User: How does this starting nanobody sit on its target, an SRPBCC domain-containing protein from Phenylobacterium sp.?

Target: MEHRIGVQAPARVVWEVLADLDSWSQWNPLYTKAQGKLAIGGALVLTLQLPDESPETIRPVVTDWTPDSLLHWKLTLAGGLVRSVRYLEIDELAEASCIFANGEIMGGLLGRYVAKRMGRKMYRGFAAMGEALKVRAEARWRAEGGNPTSAS

Starting design: QLQLVESGGGLVQPGGSLRLSCEASGFTFSDYTMGWYRQAPGKQRELVAFIVTGGSPSYADSVKGRFTISRDNAKNTVYLQMNSLRPEDTAIYYCATSKVSEINFGSIRMYWGKGTPVTVSS

Predicted complex (target, then binder):
């Protein structure tokens, strides 16, 4: 499952917002707190807030990251009963225009069960994160003197 | 109070069979997933098999084709039929459950039995 959204800012600016984990508590409705560093094999500690759910602490392991482009992590629960791969990706279309794609692939013994039961809430969470990232990245770009390419 | 009681463990020769049972009490059985984990001495507990109400059973690769999990909702019992047993199957086997509403992509709350030992030795 995946949400995609257009962001009127350079990939660098989108990445700077995304990669600053300490600031996620200021803007990110899906991950209300984040601790850790972007290091392949390193663990993050995230407070996950899905719509209509209690907050939960998750400890994913970073699997890949490339500045201005992508951040991937994996999560394994209960010895592989549920597994997932999270991907956050920036596709630059023009100098100040990107697509932010964020999604998750569910696996493990009960991965399809979780995807069927939780998929709507997960998608709503991804959409909320994408909208919030858009707002913050575009505001940051305007503060640097940039203008959205589609002057609204 | 949620309780899980395993039985059916014991000593068996390689190639033999055992049937484990786990009787559950203190909850509405159909609202919970049921399954089995095992832990060999000095090793981490590992997933063996799991089943949800209305779902197909699922198995770890190491036991596929040899083990069969089933549940009897009328008896609040989950079973593990273990065939073609090997010495590497030697472990304490734990019944495990989680409430369906507490299984999501971010967390799983697990409840455990006390375990039943299985020894596969000639």

Model: All structures and binding effects here are computational predictions, not measurements. Numbering is sequential along each chain, not by an antibody scheme.

In the binder's CDR3, Phe105 nestles among target Leu48, Leu50, Glu104, Met106 and Met122, while Asn104 and Ser107 hydrogen-bond to target Glu56. CDR2 and the framework cover a largely hydrophobic surface including target Ala78, Leu81, Leu109, Leu110 and Tyr113. This is our initial working design, replaced whenever a variant does better.

User: Would N104W be a step backward for this binder?

Model: Yes, predicted binding worsens sharply. Tryptophan replaces the small CDR3 amide that hydrogen-bonds to target Glu56. A bulky ring may suit that acidic neighbor poorly, but the design has no reliable pose to confirm this.

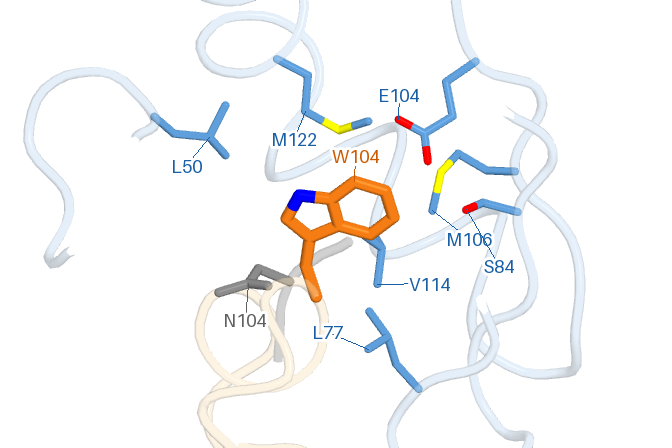
N104W, with the old side chain gray, the new one orange, and target residues including Leu50, Val114 and Met122 blue. Here and below, any dashes link polar atoms that lie close in one sampled model; only those that persist from model to model count as bonds in the text.

User: Does I108R compromise recognition of the target?

Model: Yes, modelled recognition is severely compromised. Ile108 in CDR3 rests against target Leu77, Leu81 and Val82. The arginine's placement is uncertain, but pushing a charge into that greasy patch is probably costly.

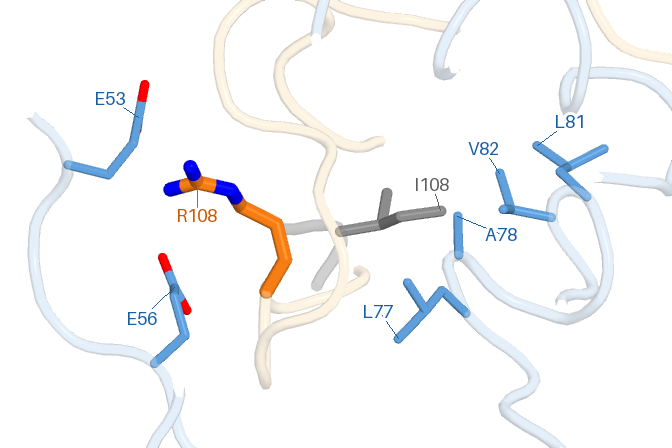
I108R beside target Leu77, Leu81 and Val82.

User: Say what F50I+S107N does to the interaction.

Model: It loosens the predicted interaction. Beforehand, Phe50 in CDR2 touches target Leu81, and Ser107 in CDR3 hydrogen-bonds to target Glu56. The variant cannot be placed with confidence, and either substitution could be responsible.

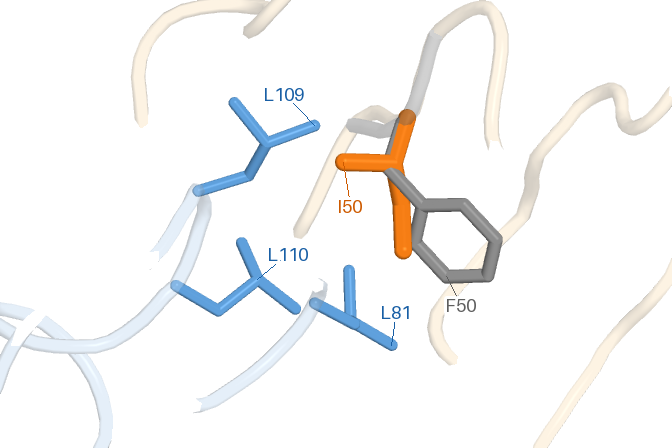
F50I, overlaid on the earlier design's pose, near target Leu81, Leu109 and Leu110.

User: Tell me whether V100Y improves affinity.

Model: No, computed affinity drops steeply. Val100 in CDR3 lies against target Tyr113, on a helix. Tyrosine may be too large for that spot, though no dependable pose emerges to show a clash.

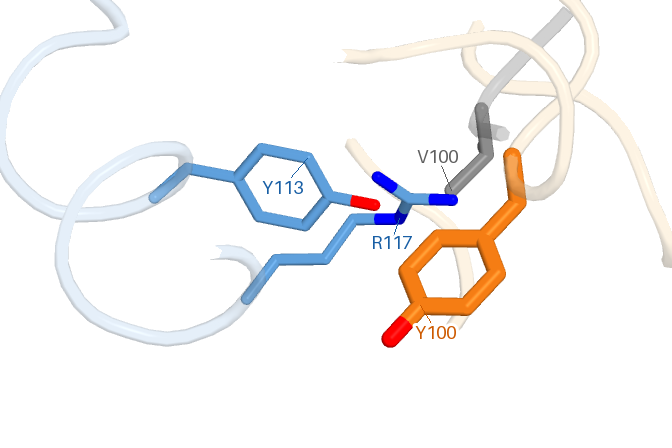
V100Y with target Tyr113 and Arg117.

User: True or false: the N104R variant binds less tightly than the working design.

Model: False; it is predicted to bind more tightly. Where asparagine only hydrogen-bonds to target Glu56, arginine forms salt bridges with target Glu53 and Glu56 and a hydrogen bond to the backbone of target Ser54. Its length and positive charge appear to suit this acidic stretch. Binder Gly106 also gains a backbone hydrogen bond to target Glu56. N104R joins the working design.

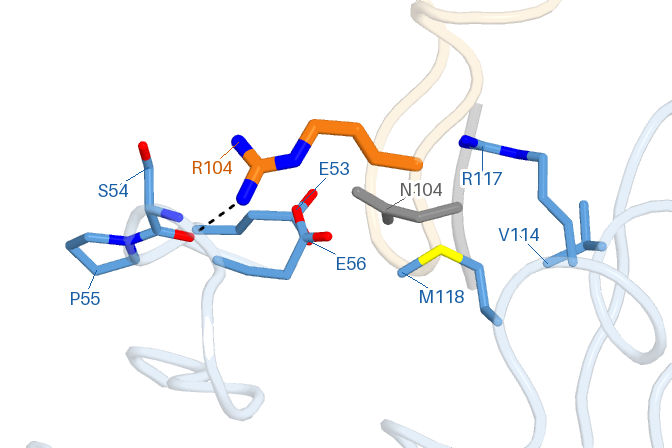
N104R alongside target Glu53, Ser54 and Glu56.

User: Would I103L+F105Y be a step backward?

Model: No, in the predictions it is more like standing still. In CDR3, Leu103 keeps the backbone hydrogen bond to target Arg117 and adds contact with target Tyr113 and Val114. Binder Tyr105 occupies the phenylalanine's pocket and hydrogen-bonds to target Glu104. Losses may offset these gains: binder Leu47 leaves target Leu109, and binder Gly106 loses its bond to target Glu56. The pair is not kept.

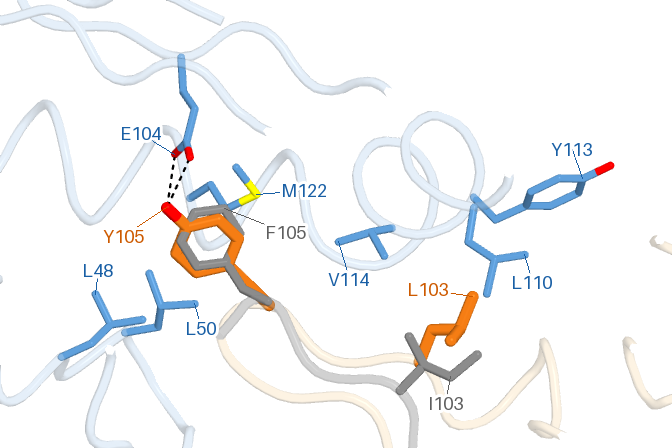
I103L+F105Y among target Leu48, Glu104, Tyr113 and Val114.

User: Does S101D compromise recognition?

Model: No, predicted recognition is essentially unaffected. Ser101 in CDR3 only grazes target Arg117, and aspartate makes no lasting contact despite its complementary charge. The working design keeps serine.

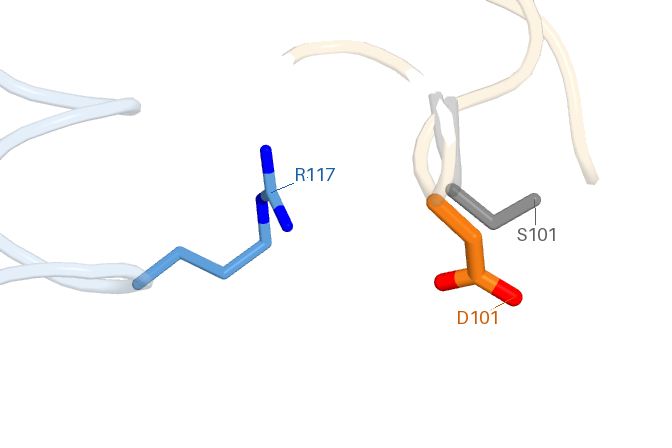
S101D near target Arg117.

User: What does R104Y+I108V do to the interaction?

Model: It greatly loosens the modelled interaction, leaving no trustworthy pose. Tyrosine cannot reproduce the arginine's salt bridges to target Glu53 and Glu56, while valine offers less surface to target Leu77, Leu81 and Val82. This design alone cannot divide the blame between the two CDR3 substitutions.

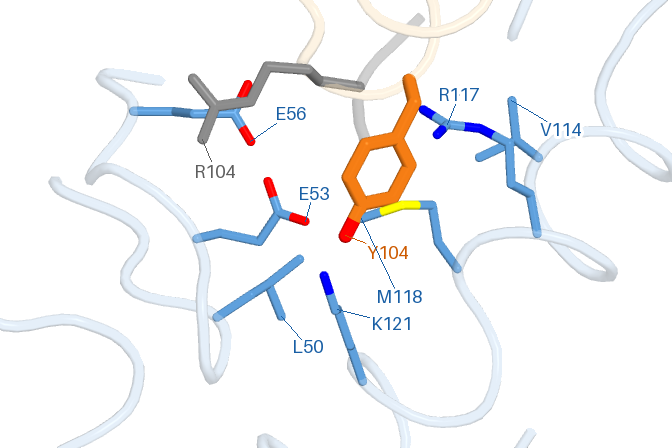
R104Y, overlaid on the earlier design's pose, with target Glu53, Glu56 and Arg117.

User: Does G106Y improve affinity for the target?

Model: No, expected affinity falls a long way. Gly106 in CDR3 bonds through its backbone to target Glu56. Tyrosine instead reaches target Leu48, Ile58 and Leu75 and hydrogen-bonds to target Glu104, while binder Arg104 loses its packing against target Glu56. Despite the new contacts, the loop may need glycine's small size or backbone freedom.

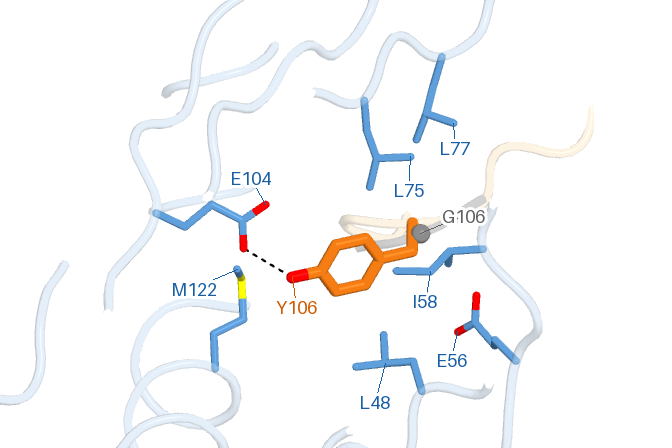
G106Y among target Leu48, Glu56, Ile58, Leu75 and Glu104.

User: True or false: T33V+F105Y binds less tightly than the working design.

Model: False; computed binding is tighter. Thr33 in CDR1 has no stable contact, whereas the similarly shaped but nonpolar valine meets target Leu110. Binder Tyr105 keeps a ring against target Leu48 and Met122 while its hydroxyl bonds to target Glu104, and binder Arg104 gains a hydrogen bond to target Ser54. Both substitutions are carried forward. Neither is tested alone, and F105Y brings no gain alongside I103L, so the credit belongs to the pair.

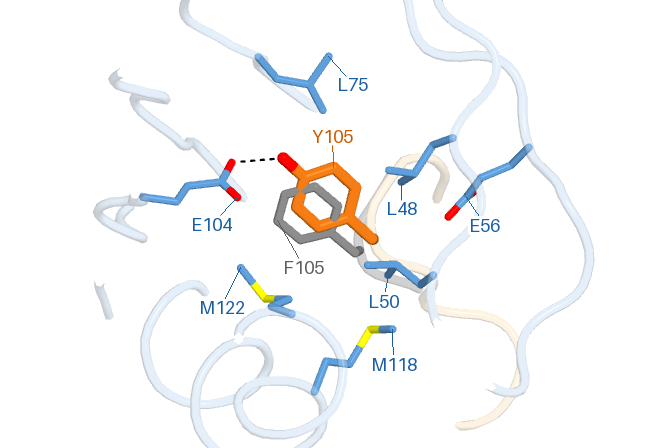
F105Y surrounded by target Leu48, Leu50, Glu104 and Met122.

User: Would M110L set this binder back?

Model: No, it is a predicted step forward. The binder's Met110, in CDR3, leans on target Ala78, while leucine only brushes target Ala78 and Leu81. The contacts do not explain the gain. M110L enters the working design.

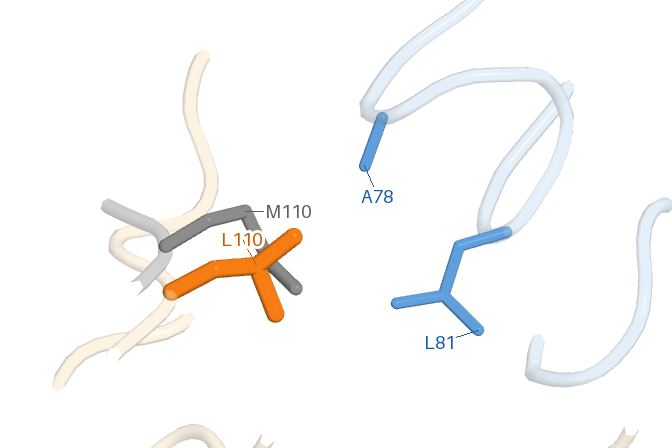
M110L next to target Ala78 and Leu81.

User: Does G106A+S107R compromise recognition?

Model: Yes, predicted recognition suffers badly. In CDR3, Ser107 by now only skims target Glu56, and arginine makes a salt bridge there. However, alanine touches that glutamate without the glycine's backbone hydrogen bond. Binder Arg104 also loses its hydrogen bonds to target Ser54, as does binder Ser58 its bond to the backbone of target Leu109. Either substitution might be shifting the loop.

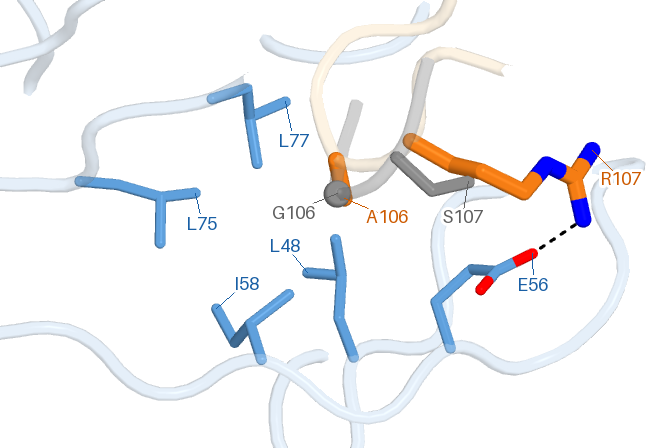
G106A+S107R near target Glu56, Ile58 and Leu77.

User: Say what R104Y alone does to the interaction.

Model: It loosens the computed interaction drastically, and no pose is convincing. The charge that pairs with target Glu53 and Glu56 is gone. This substitution is thus damaging without I108V and, like the earlier tryptophan, suggests that aromatic bulk is a poor match here.

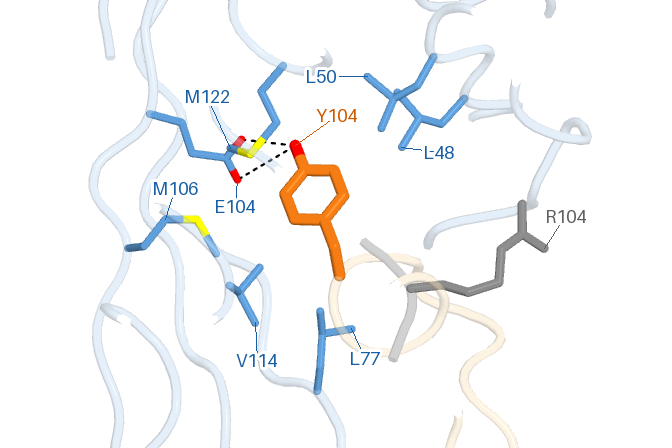
R104Y with target Leu48, Leu50, Val114 and Met122.

User: Tell me whether F50M improves affinity.

Model: No, predicted affinity drops. Methionine keeps this CDR2 position's contact with target Leu81 and adds target Leu109 and Leu110, but binder Ser58 loses its hydrogen bond to the backbone of target Leu109. The flat, rigid phenylalanine ring may seat CDR2 better.

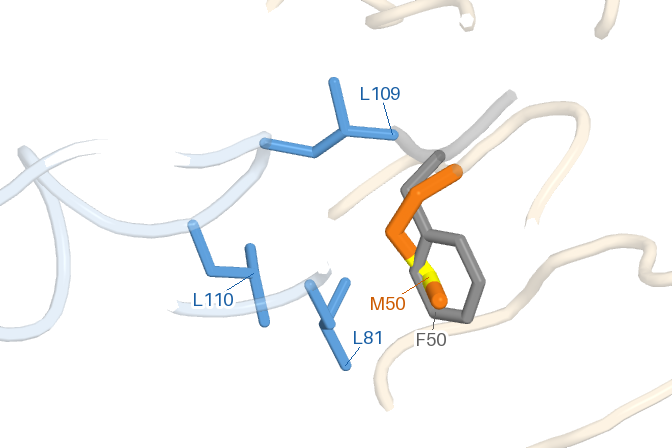
F50M beside target Leu81, Leu109 and Leu110.

User: True or false: the F50L variant binds less tightly than the working design.

Model: True, it is expected to bind far less tightly. Leucine also extends the contact from target Leu81 to Leu109 and Leu110. Binder Ser58 again loses its hydrogen bond, and binder Tyr105 parts from target Met118. Hydrophobicity alone seems insufficient, and phenylalanine stays.

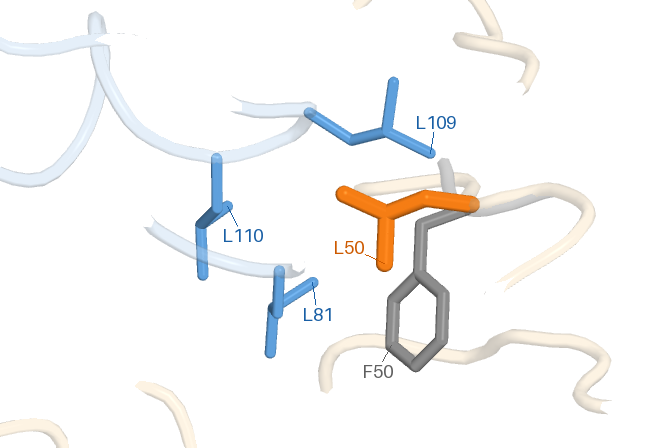
F50L beside target Leu81, Leu109 and Leu110.

User: Which design is best overall?

Model: The one carrying T33V+N104R+F105Y+M110L, which has a confidently modelled interface and is predicted to bind far better than the start.

Its sequence: QLQLVESGGGLVQPGGSLRLSCEASGFTFSDYVMGWYRQAPGKQRELVAFIVTGGSPSYADSVKGRFTISRDNAKNTVYLQMNSLRPEDTAIYYCATSKVSEIRYGSIRLYWGKGTPVTVSS

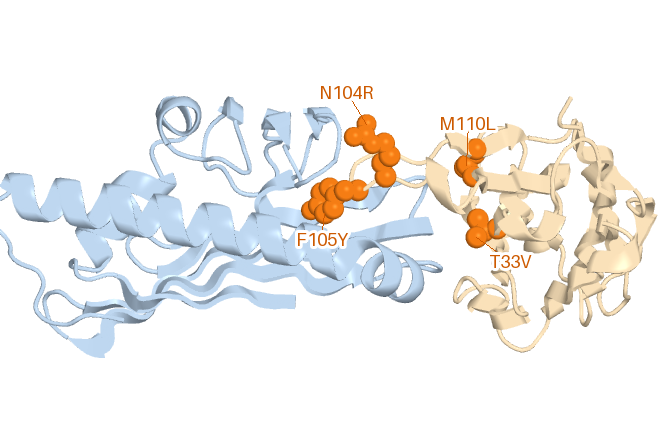
The whole final complex, with the target pale blue, the binder pale orange and the side chains that differ from the start as orange spheres.

User: What does this target want from a binder?

Model: The predictions favor a CDR3 with arginine at 104 facing target Glu53 and Glu56, an aromatic ring at 105 in the pocket by target Leu48 and Met122, glycine at 106, and hydrophobic isoleucine at 108 against target Leu77, Leu81 and Val82. Binder Tyr105 is favored together with Val33, and leucine is preferred to methionine at binder position 110, for unclear reasons. Compact binder Val100 suits target Tyr113, and aromatic binder Phe50 suits target Leu81. Binder Tyr37 and Ser58 add hydrogen bonds to the target's backbone, though neither is varied.

In the binder, the predictions argue against large aromatics at 100, 104 or 106, arginine at 108, and aliphatic replacements at 50. They also caution against chasing extra contacts, since designs that add them while losing existing hydrogen bonds fare no better, and often worse.